User: The target is a Pseudomonas tail fiber assembly protein: MSYAVRNDKQGWRAVSGPDDIGPDEWYCLESPPAPTPLPPTTHELAVYAVQERDQLLASATNRMGPLQDAIDEGVATADEVTRLKLWKQYRIALNRIEHQDGFPATVLWPVVPE
The starting nanobody binder, numbered sequentially along its chain, is: QVQLVESGGGLVQPGGSLRLSCAASGFTFSESWMNWYRQVPGQGLEWVTSISIHDVPFYADSVKGRFTVSRDNPKSTVSLQMNSLKPEDTGVYYCMALRQTGTLSWHWGQGTQVTVSS

Predicted structure:
């Protein structure tokens, strides 16, 4: 079995012979190399970070709901009020990750409130 | 030394199931997104699924509902349960670790072959 291996190292396909390869491929007679993927692009890194941020925001909102309910019903403890404030600060920090100096190559995630 | 070792590939009939595993070492697994990609014959690498550092899964449209990704941080493993397999799922499956916390880094495994054929 012979192969057309992509010059960008992103994969291969089976071919009948060297006349079947395209302009961006090289002919490989046996055992095509494993793909060597390109590094993640800046756009791809941003997508990873934003998807994670959105899930963390949803989780935080679920944790905040009961705390807000206790406040609204006039039965919140001092601890519940303090915890709601911590969750609000956490969500603010999450919403600002795109403004961090290292974004998107690095992200400093805020600490989840306990 | 970073290592990612995929296992669990094989030959299966259409409609069958396989469970892939990726064993990781030499890096901070819990701070890494874990990803599955596949090399389908005649195409480049295709993203299949990812699982975040907070255990949140993401799936390509072509595998939603059939594949389930999971991670076990104490064992430094990520798994891919593949159900209702189709001939189009045939390929070499690679796991990939991406760390965006601190210094950016990424690492690829050597792949495991999955063949779906009657």
């Amino acid at each position: 079995m012979s192969y057309a291996v992509r010059n960008d190292k992103q994969g291969w396909r089976a071919v009948s012979g060297p006349d079947d390869i395209g302009p961006d491929e090289w002919y490989c007679l046996e055992s095509p190399p494993a793909p060597t993927p390109l590094p993640p692009t800046t756009h791809e890194l941003a997508v990873y970070a934003v998807q994670e941020r959105d899930q963390l925001l949803a989780s935080a909102t679920n944790r905040m709901g009961p705390l807000q309910d206790a406040i609204d019903e006039g039965v919140a403890t001092a601890d519940e009020v303090t915890r709601l404030k911590l969750w609000k600060q956490y969500r603010i920090a999450l919403n600002r990750i795109e403004h961090q100096d290292g974004f998107p190559a690095t992200v400093l995630w805020p600490v989840v409130p306990e | 030394q970073v290592q990612l070792v995929e296992s669990g590939g094989g030959l299966v009939q259409p409609g069958g199931s396989l469970r892939l595993s990726c064993a990781a070492s030499g890096f901070t697994f819990s701070e890494s997104w874990m990803n599955w990609y596949r090399q389908v014959p005649g195409q480049g690498l295709e993203w299949v699924t990812s699982i975040s550092i907070h255990d949140v899964p993401f799936y390509a449209d072509s595998v939603k509902g059939r594949f389930t990704v999971s991670r076990d941080n104490p064992k430094s493993t990520v798994s891919l349960q593949m159900n209702s397999l189709k001939p189009e799922d045939t390929g070499v499956y690679y796991c990939m670790a991406l760390r965006q916390t601190g210094t950016l880094s990424w690492h690829w495994g050597q792949g495991t072959q999955v063949t779906v054929s009657s």

Advisor: Every structure and outcome here is a computed prediction, with no lab measurement behind it.

User: Is proline in place of the binder's Val56 likely to be harmful to binding?

Advisor: No, likely neutral. Val56, in CDR2, rests against the target's Gln55. The proline variant cannot be placed reliably, so its contacts are unknown. With no gain, the starting design remains the parent sequence.

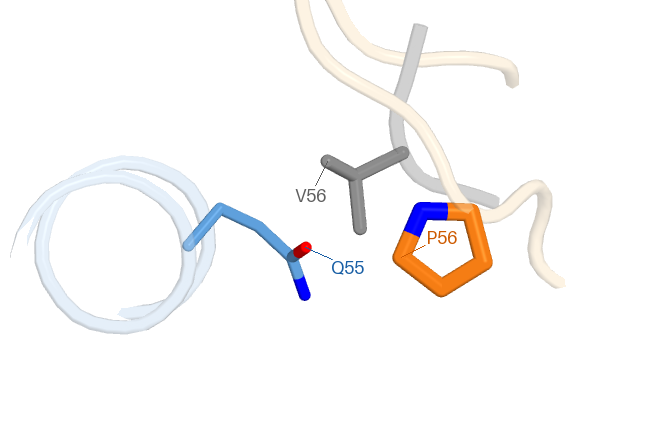
Proline in place of Val56 near Gln55, with the old side chain gray, the new one orange and target residues blue. Only one of the repeated predictions is pictured each time, with dashes for its possible hydrogen bonds; a bond that most other predictions lack is treated as absent in the text.

User: So if I introduce valine in place of Ser52, does binding go down?

Advisor: Yes, it is predicted to drop. This CDR2 serine hydrogen bonds to Glu52 on a target helix. The variant's pose is uncertain, but valine has no hydroxyl to offer that carboxylate, which may explain the loss. Serine stays.

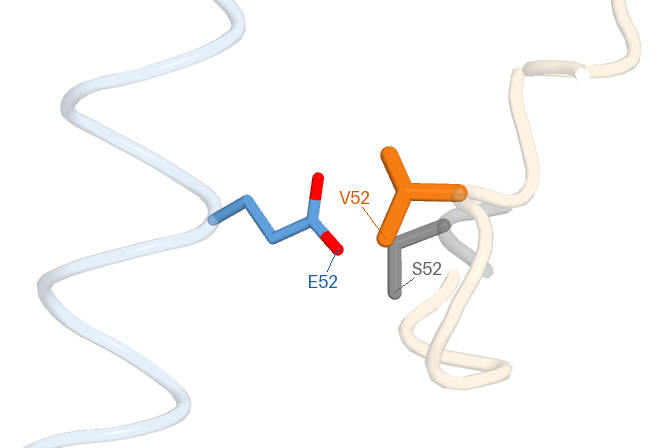
Valine in place of Ser52, with target Glu52.

User: Does threonine in place of Trp33 sacrifice binding strength?

Advisor: No, predicted strength improves. In CDR1, Trp33 lies against target Tyr48 and Glu52. Threonine touches only the tyrosine, while the binder's framework Gln39 gains contact with target Pro35. Shedding the bulky ring may let the binder settle more comfortably. Thr33 joins the parent sequence.

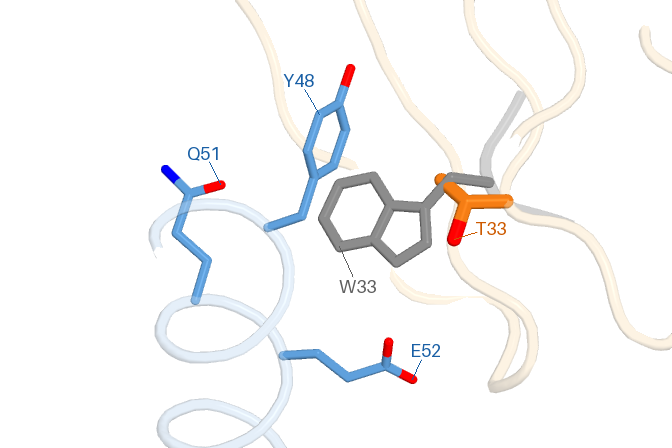
Threonine in place of Trp33, with target Tyr48, Gln51 and Glu52.

User: Are phenylalanine in place of Thr33, serine in place of Thr103 and tyrosine in place of Trp106 likely to be harmful together?

Advisor: Yes, likely very harmful, and none is kept. In the parent, Thr33 meets target Tyr48, while in CDR3 Thr103 grazes target Thr106 and Trp106 covers target Pro39 and Pro40. No dependable pose emerges. Restored bulk at 33 or a smaller ring over the prolines could be responsible, but the mutations cannot be separated.

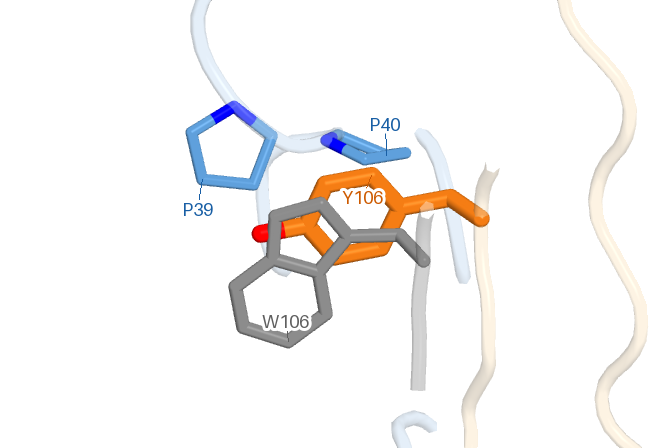
Tyrosine in place of Trp106, with target Pro39 and Pro40.

User: If I introduce leucine in place of Gln100, does binding go down?

Advisor: Yes, it is predicted to fall sharply. This CDR3 glutamine hydrogen bonds to the backbone of target Leu45 and Pro104, and its own backbone pairs with that of target Val107. The new pose is unclear, but leucine lacks the side-chain amide, so it probably leaves those first two partners unsatisfied. Glutamine stays.

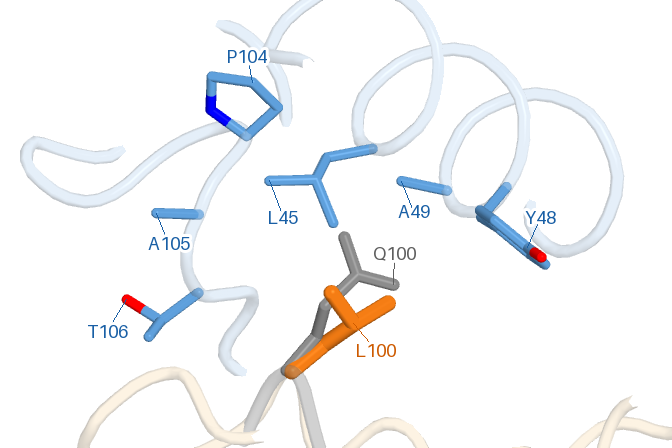
Leucine in place of Gln100, overlaid on the parent's pose near target Leu45, Pro104 and Ala105.

User: Do tyrosine in place of Phe58, lysine in place of Thr101 and tyrosine in place of Gly102 sacrifice binding strength?

Advisor: No, predicted strength improves greatly. In CDR2, Phe58 leans on target Gln51 and Gln55, whereas tyrosine hydrogen bonds to both the side chain and backbone of target Glu52. In CDR3, Gly102 only skims target Thr106, whereas tyrosine lies against target Leu108. Position 101 hardly touches the target either way. The binder's Gln100 gains a bond to the backbone of target Ala105, while its Thr33, Asn35 and Leu98 lose contacts with target Tyr48. Both tyrosines look useful, though this round cannot divide the credit. All three mutations enter the parent sequence.

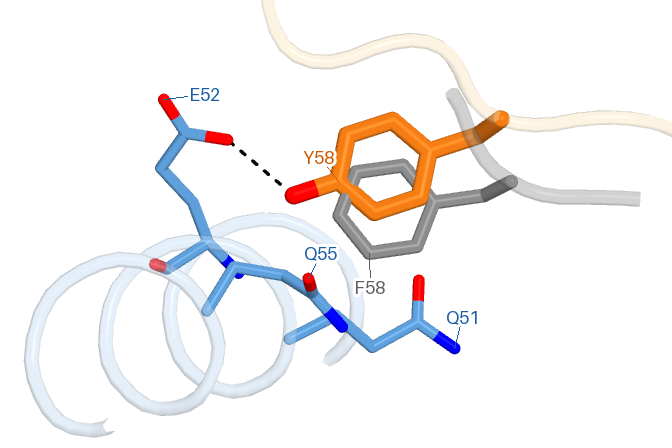
Tyrosine in place of Phe58, with target Gln51, Glu52 and Gln55.

User: Are arginine in place of Ser52, glycine in place of Tyr102 and phenylalanine in place of Leu104 likely to be harmful?

Advisor: Yes, likely very harmful, so the parent stands. Ser52 bonds to target Glu52, Tyr102 covers target Leu108, and CDR3's Leu104 nestles against target Leu45 and Ala105. The variant has no trustworthy pose. Glycine gives up a packing surface and the other two may crowd their sites, but no single mutation can be blamed.

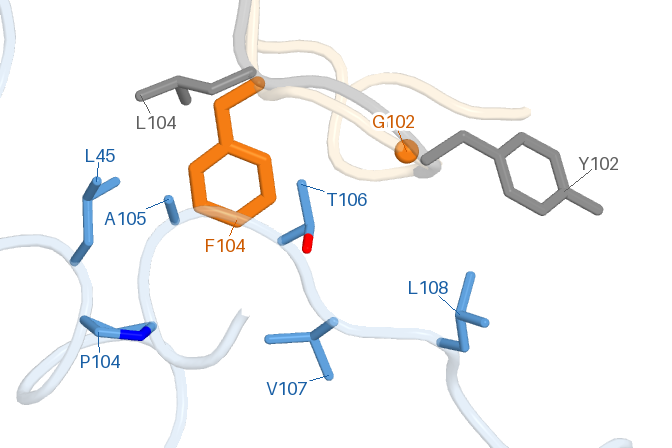
Phenylalanine in place of Leu104 and glycine in place of Tyr102, overlaid on the parent's pose near target Leu45, Ala105 and Leu108.

User: So if I introduce tryptophan in place of Tyr102, does binding go down?

Advisor: Yes, it is expected to drop. Tryptophan still lies on target Leu108, but the binder's Gln100 loses its bond to target Ala105 and leans on target Leu45. The larger ring may nudge CDR3, though the contacts do not settle the cause. Tyrosine stays.

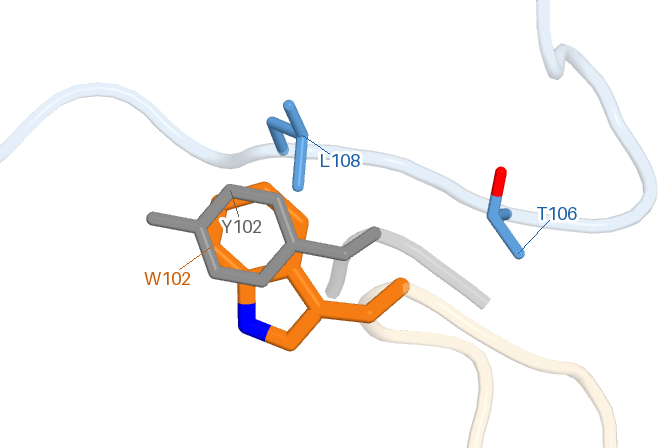
Tryptophan in place of Tyr102, with target Thr106 and Leu108.

User: Do methionine in place of Ile53, leucine in place of Tyr58 and glutamate in place of Ser105 sacrifice binding strength?

Advisor: Yes, a great deal of predicted strength is lost. CDR2's Ile53 sits against target Trp109, which methionine only brushes. Leu58 touches target Gln51 but cannot make tyrosine's hydrogen bonds to target Glu52. Position 105, in CDR3, has no stable contact before or after. The CDR2 losses are plausible causes, though neither is isolated. None is kept.

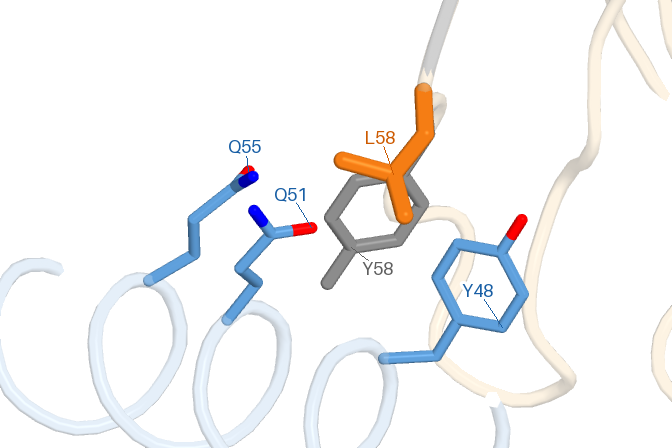
Leucine in place of Tyr58, with the parent overlaid on the new pose near target Tyr48, Gln51 and Gln55.

User: Is arginine in place of Leu98 likely to be harmful?

Advisor: Yes, likely very harmful. This CDR3 leucine only lightly touches target Pro40 and Leu45, so lost contacts explain little. The variant's placement is uncertain, but a long, charged side chain may fit poorly beside those nonpolar residues. Leucine stays.

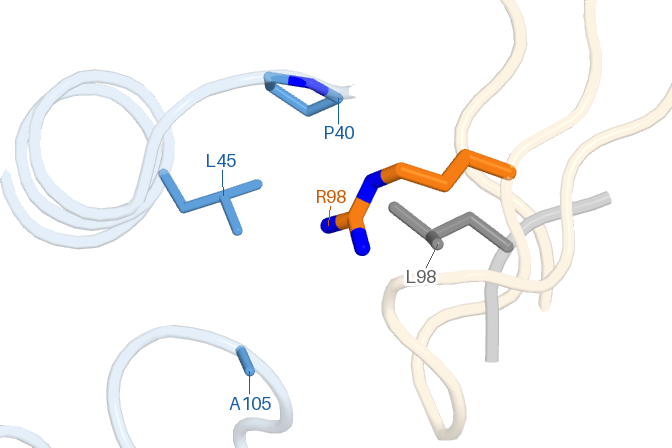
Arginine in place of Leu98, with target Pro40, Leu45 and Ala105.

User: If I introduce aspartate in place of Ser52, does binding go down?

Advisor: Yes, it is predicted to drop steeply. There is no reliable pose, but aspartate would replace a hydrogen bond donor with a negative charge beside target Glu52. Taken with valine, this suggests the site needs a small donor. Serine stays.

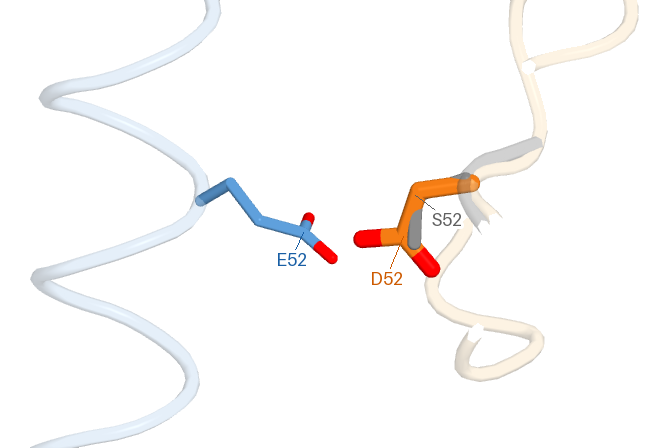
Aspartate in place of Ser52, overlaid on the parent's pose beside target Glu52.

User: Does threonine in place of Lys101 sacrifice binding strength?

Advisor: No, predicted strength is preserved. Lysine skims target Val107 and Leu108, and threonine skims target Thr106 and Val107. The binder's Tyr58 and Gln100 lose bonds to the backbone of target Glu52 and Ala105, respectively, while Gln100 gains one to target Leu45. This reversal suggests lysine contributed little to the earlier triple gain. The parent keeps Lys101.

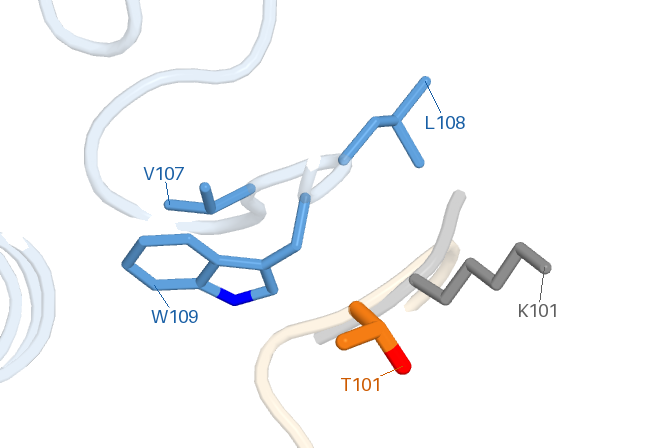
Threonine in place of Lys101, with target Val107, Leu108 and Trp109.

User: Is phenylalanine in place of Tyr58 likely to be harmful?

Advisor: Yes, likely harmful. Phenylalanine rests against target Gln51 and Glu52 but loses both hydrogen bonds to the glutamate. Since only the hydroxyl is removed, this supports a real share for Tyr58 in the earlier gain. Tyrosine stays.

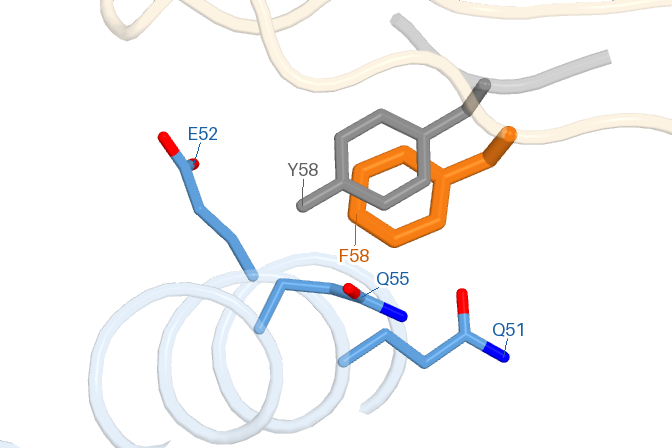
Phenylalanine in place of Tyr58, with target Gln51, Glu52 and Gln55.

User: So if I introduce lysine in place of His54, does binding go down?

Advisor: Yes, it is predicted to fall a long way. In CDR2, His54 hydrogen bonds to target Glu52 while fitting against target Leu56 and Trp109. The variant cannot be placed with confidence. Lysine could pair with a glutamate, but its flexible chain probably cannot reproduce the ring's combination of bonding and packing. Histidine stays.

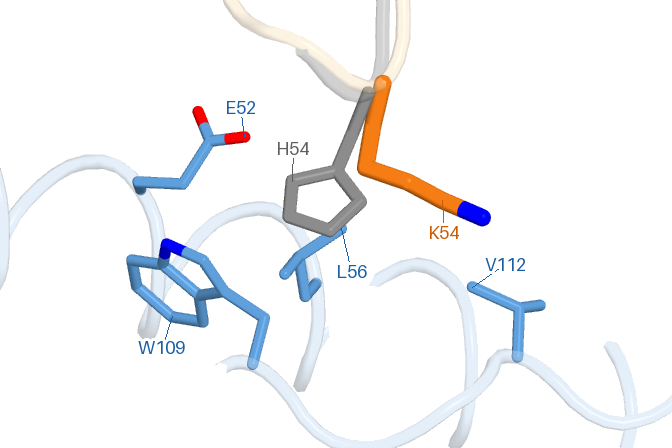
Lysine in place of His54, overlaid on the parent's pose near target Glu52, Leu56 and Trp109.

User: Do serine in place of Tyr58, leucine in place of Tyr102 and isoleucine in place of Leu104 sacrifice binding strength?

Advisor: Yes, predicted strength suffers heavily, and no clear pose remains. In the parent, Tyr58 bonds to target Glu52, Tyr102 covers target Leu108, and Leu104 meets target Leu45 and Ala105. Serine is probably too short to reach the glutamate, and the other two reshape CDR3's packing, but their shares are unknown. All are dropped.

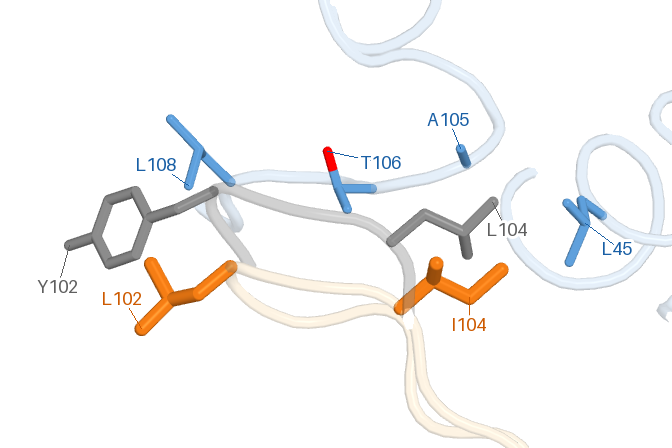
Isoleucine in place of Leu104 and leucine in place of Tyr102, with target Leu45, Ala105 and Leu108.

User: Is histidine in place of Tyr58 likely to be harmful?

Advisor: Yes, likely harmful. Histidine keeps a hydrogen bond to the side chain of target Glu52, loses the backbone one, and touches target Tyr48 and Gln51. The binder's His54 also stops packing against that glutamate. A donor alone seems insufficient, so tyrosine's reach may matter too. Tyr58 stays.

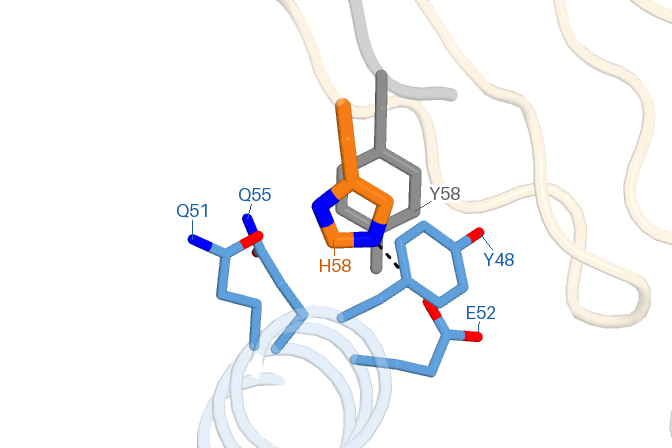
Histidine in place of Tyr58, with target Tyr48, Gln51, Glu52 and Gln55.

User: If I introduce proline in place of Ile53, leucine in place of Gln100 and glycine in place of Tyr102, does binding go down?

Advisor: Yes, the predicted drop is large. Position 53 leaves target Trp109, and position 102 leaves target Leu108. Leu100 lies against target Tyr48, without glutamine's bonds to the backbone of target Pro104, Ala105 and Val107. The binder's Ser52 also loses its bond to target Glu52. Regained contacts with target Tyr48 evidently do not compensate. Leu100 fared badly alone, but the others may contribute. None is kept.

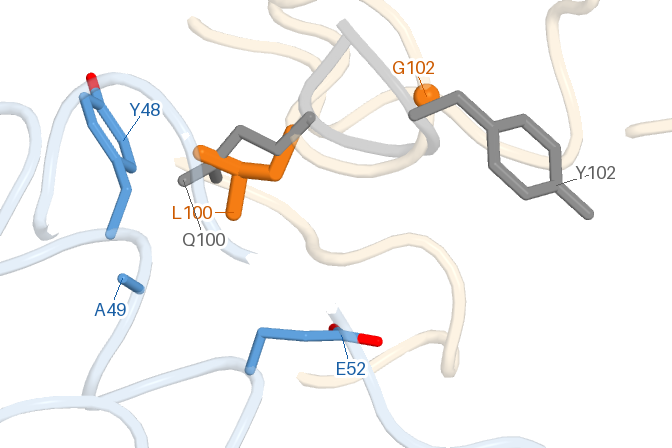
Leucine in place of Gln100 and glycine in place of Tyr102, with the parent overlaid on the new pose near target Tyr48, Ala49 and Glu52.

User: Does isoleucine in place of Val56 sacrifice binding strength?

Advisor: No, predicted strength improves. Valine touches target Glu52 and Gln55, while isoleucine touches target Gln55 and Leu56. Its extra carbon appears to reach a better, hydrophobic partner along the helix. Ile56 joins the parent sequence.

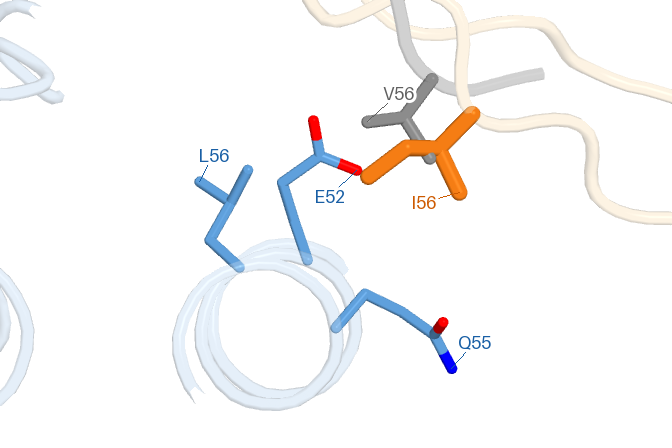
Isoleucine in place of Val56, with target Glu52, Gln55 and Leu56.

User: Is aspartate in place of Lys101 likely to be harmful?

Advisor: Yes, likely harmful. Lysine only grazes target Val107 and Leu108, and aspartate makes no lasting contact. However, the binder's Gln100 loses its bonds to target Pro104 and Ala105, and its Ile53 leaves target Trp109. Since threonine was tolerated, positive charge seems unnecessary, and aspartate may instead unsettle the loop. Lysine stays.

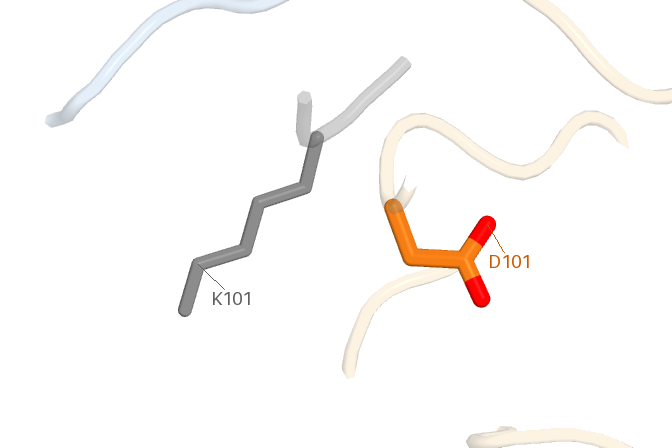
Aspartate in place of Lys101, with the parent overlaid on the new pose and no target residue close enough to draw.

User: Which design comes out best overall?

Advisor: The one carrying Thr33, Ile56, Tyr58, Lys101 and Tyr102. It is predicted to bind far better than the start, with a confidently modelled interface.

Its sequence is: QVQLVESGGGLVQPGGSLRLSCAASGFTFSESTMNWYRQVPGQGLEWVTSISIHDIPYYADSVKGRFTVSRDNPKSTVSLQMNSLKPEDTGVYYCMALRQKYTLSWHWGQGTQVTVSS

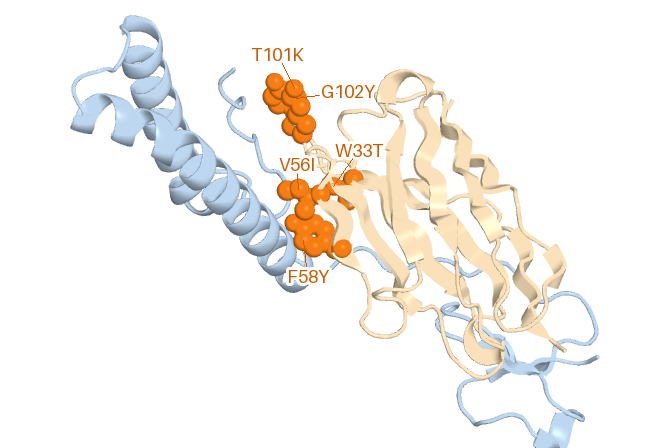
The whole final complex, with the target pale blue, the binder pale orange and side chains that differ from the start as orange spheres.

User: What does this target want from a binder?

Advisor: The predictions favor surrounding target Glu52 with hydrogen bond donors of the right shape: the binder's small Ser52, His54 and long-reaching Tyr58. Nearby, they favor hydrophobic packing, with Ile56 against target Leu56 and Ile53 against target Trp109, and threonine over tryptophan at binder position 33.

In CDR3, they favor Gln100 bonding to the backbone of the target loop from Pro104 to Val107, and Tyr102 lying on target Leu108. The binder's Leu104 meets target Leu45 and Ala105, and its Trp106 covers target Pro39 and Pro40, though these two were only mutated in combinations. Binder framework residues Gln39, Leu45, Tyr94 and Trp108 add contacts around target Trp12, Pro35 and Pro37, but remain untested.

The predictions argue against removing the binder's donors at 52, 58 or 100, enlarging Tyr102 to tryptophan, and introducing aspartate at 52 or 101, lysine at 54 or arginine at 98.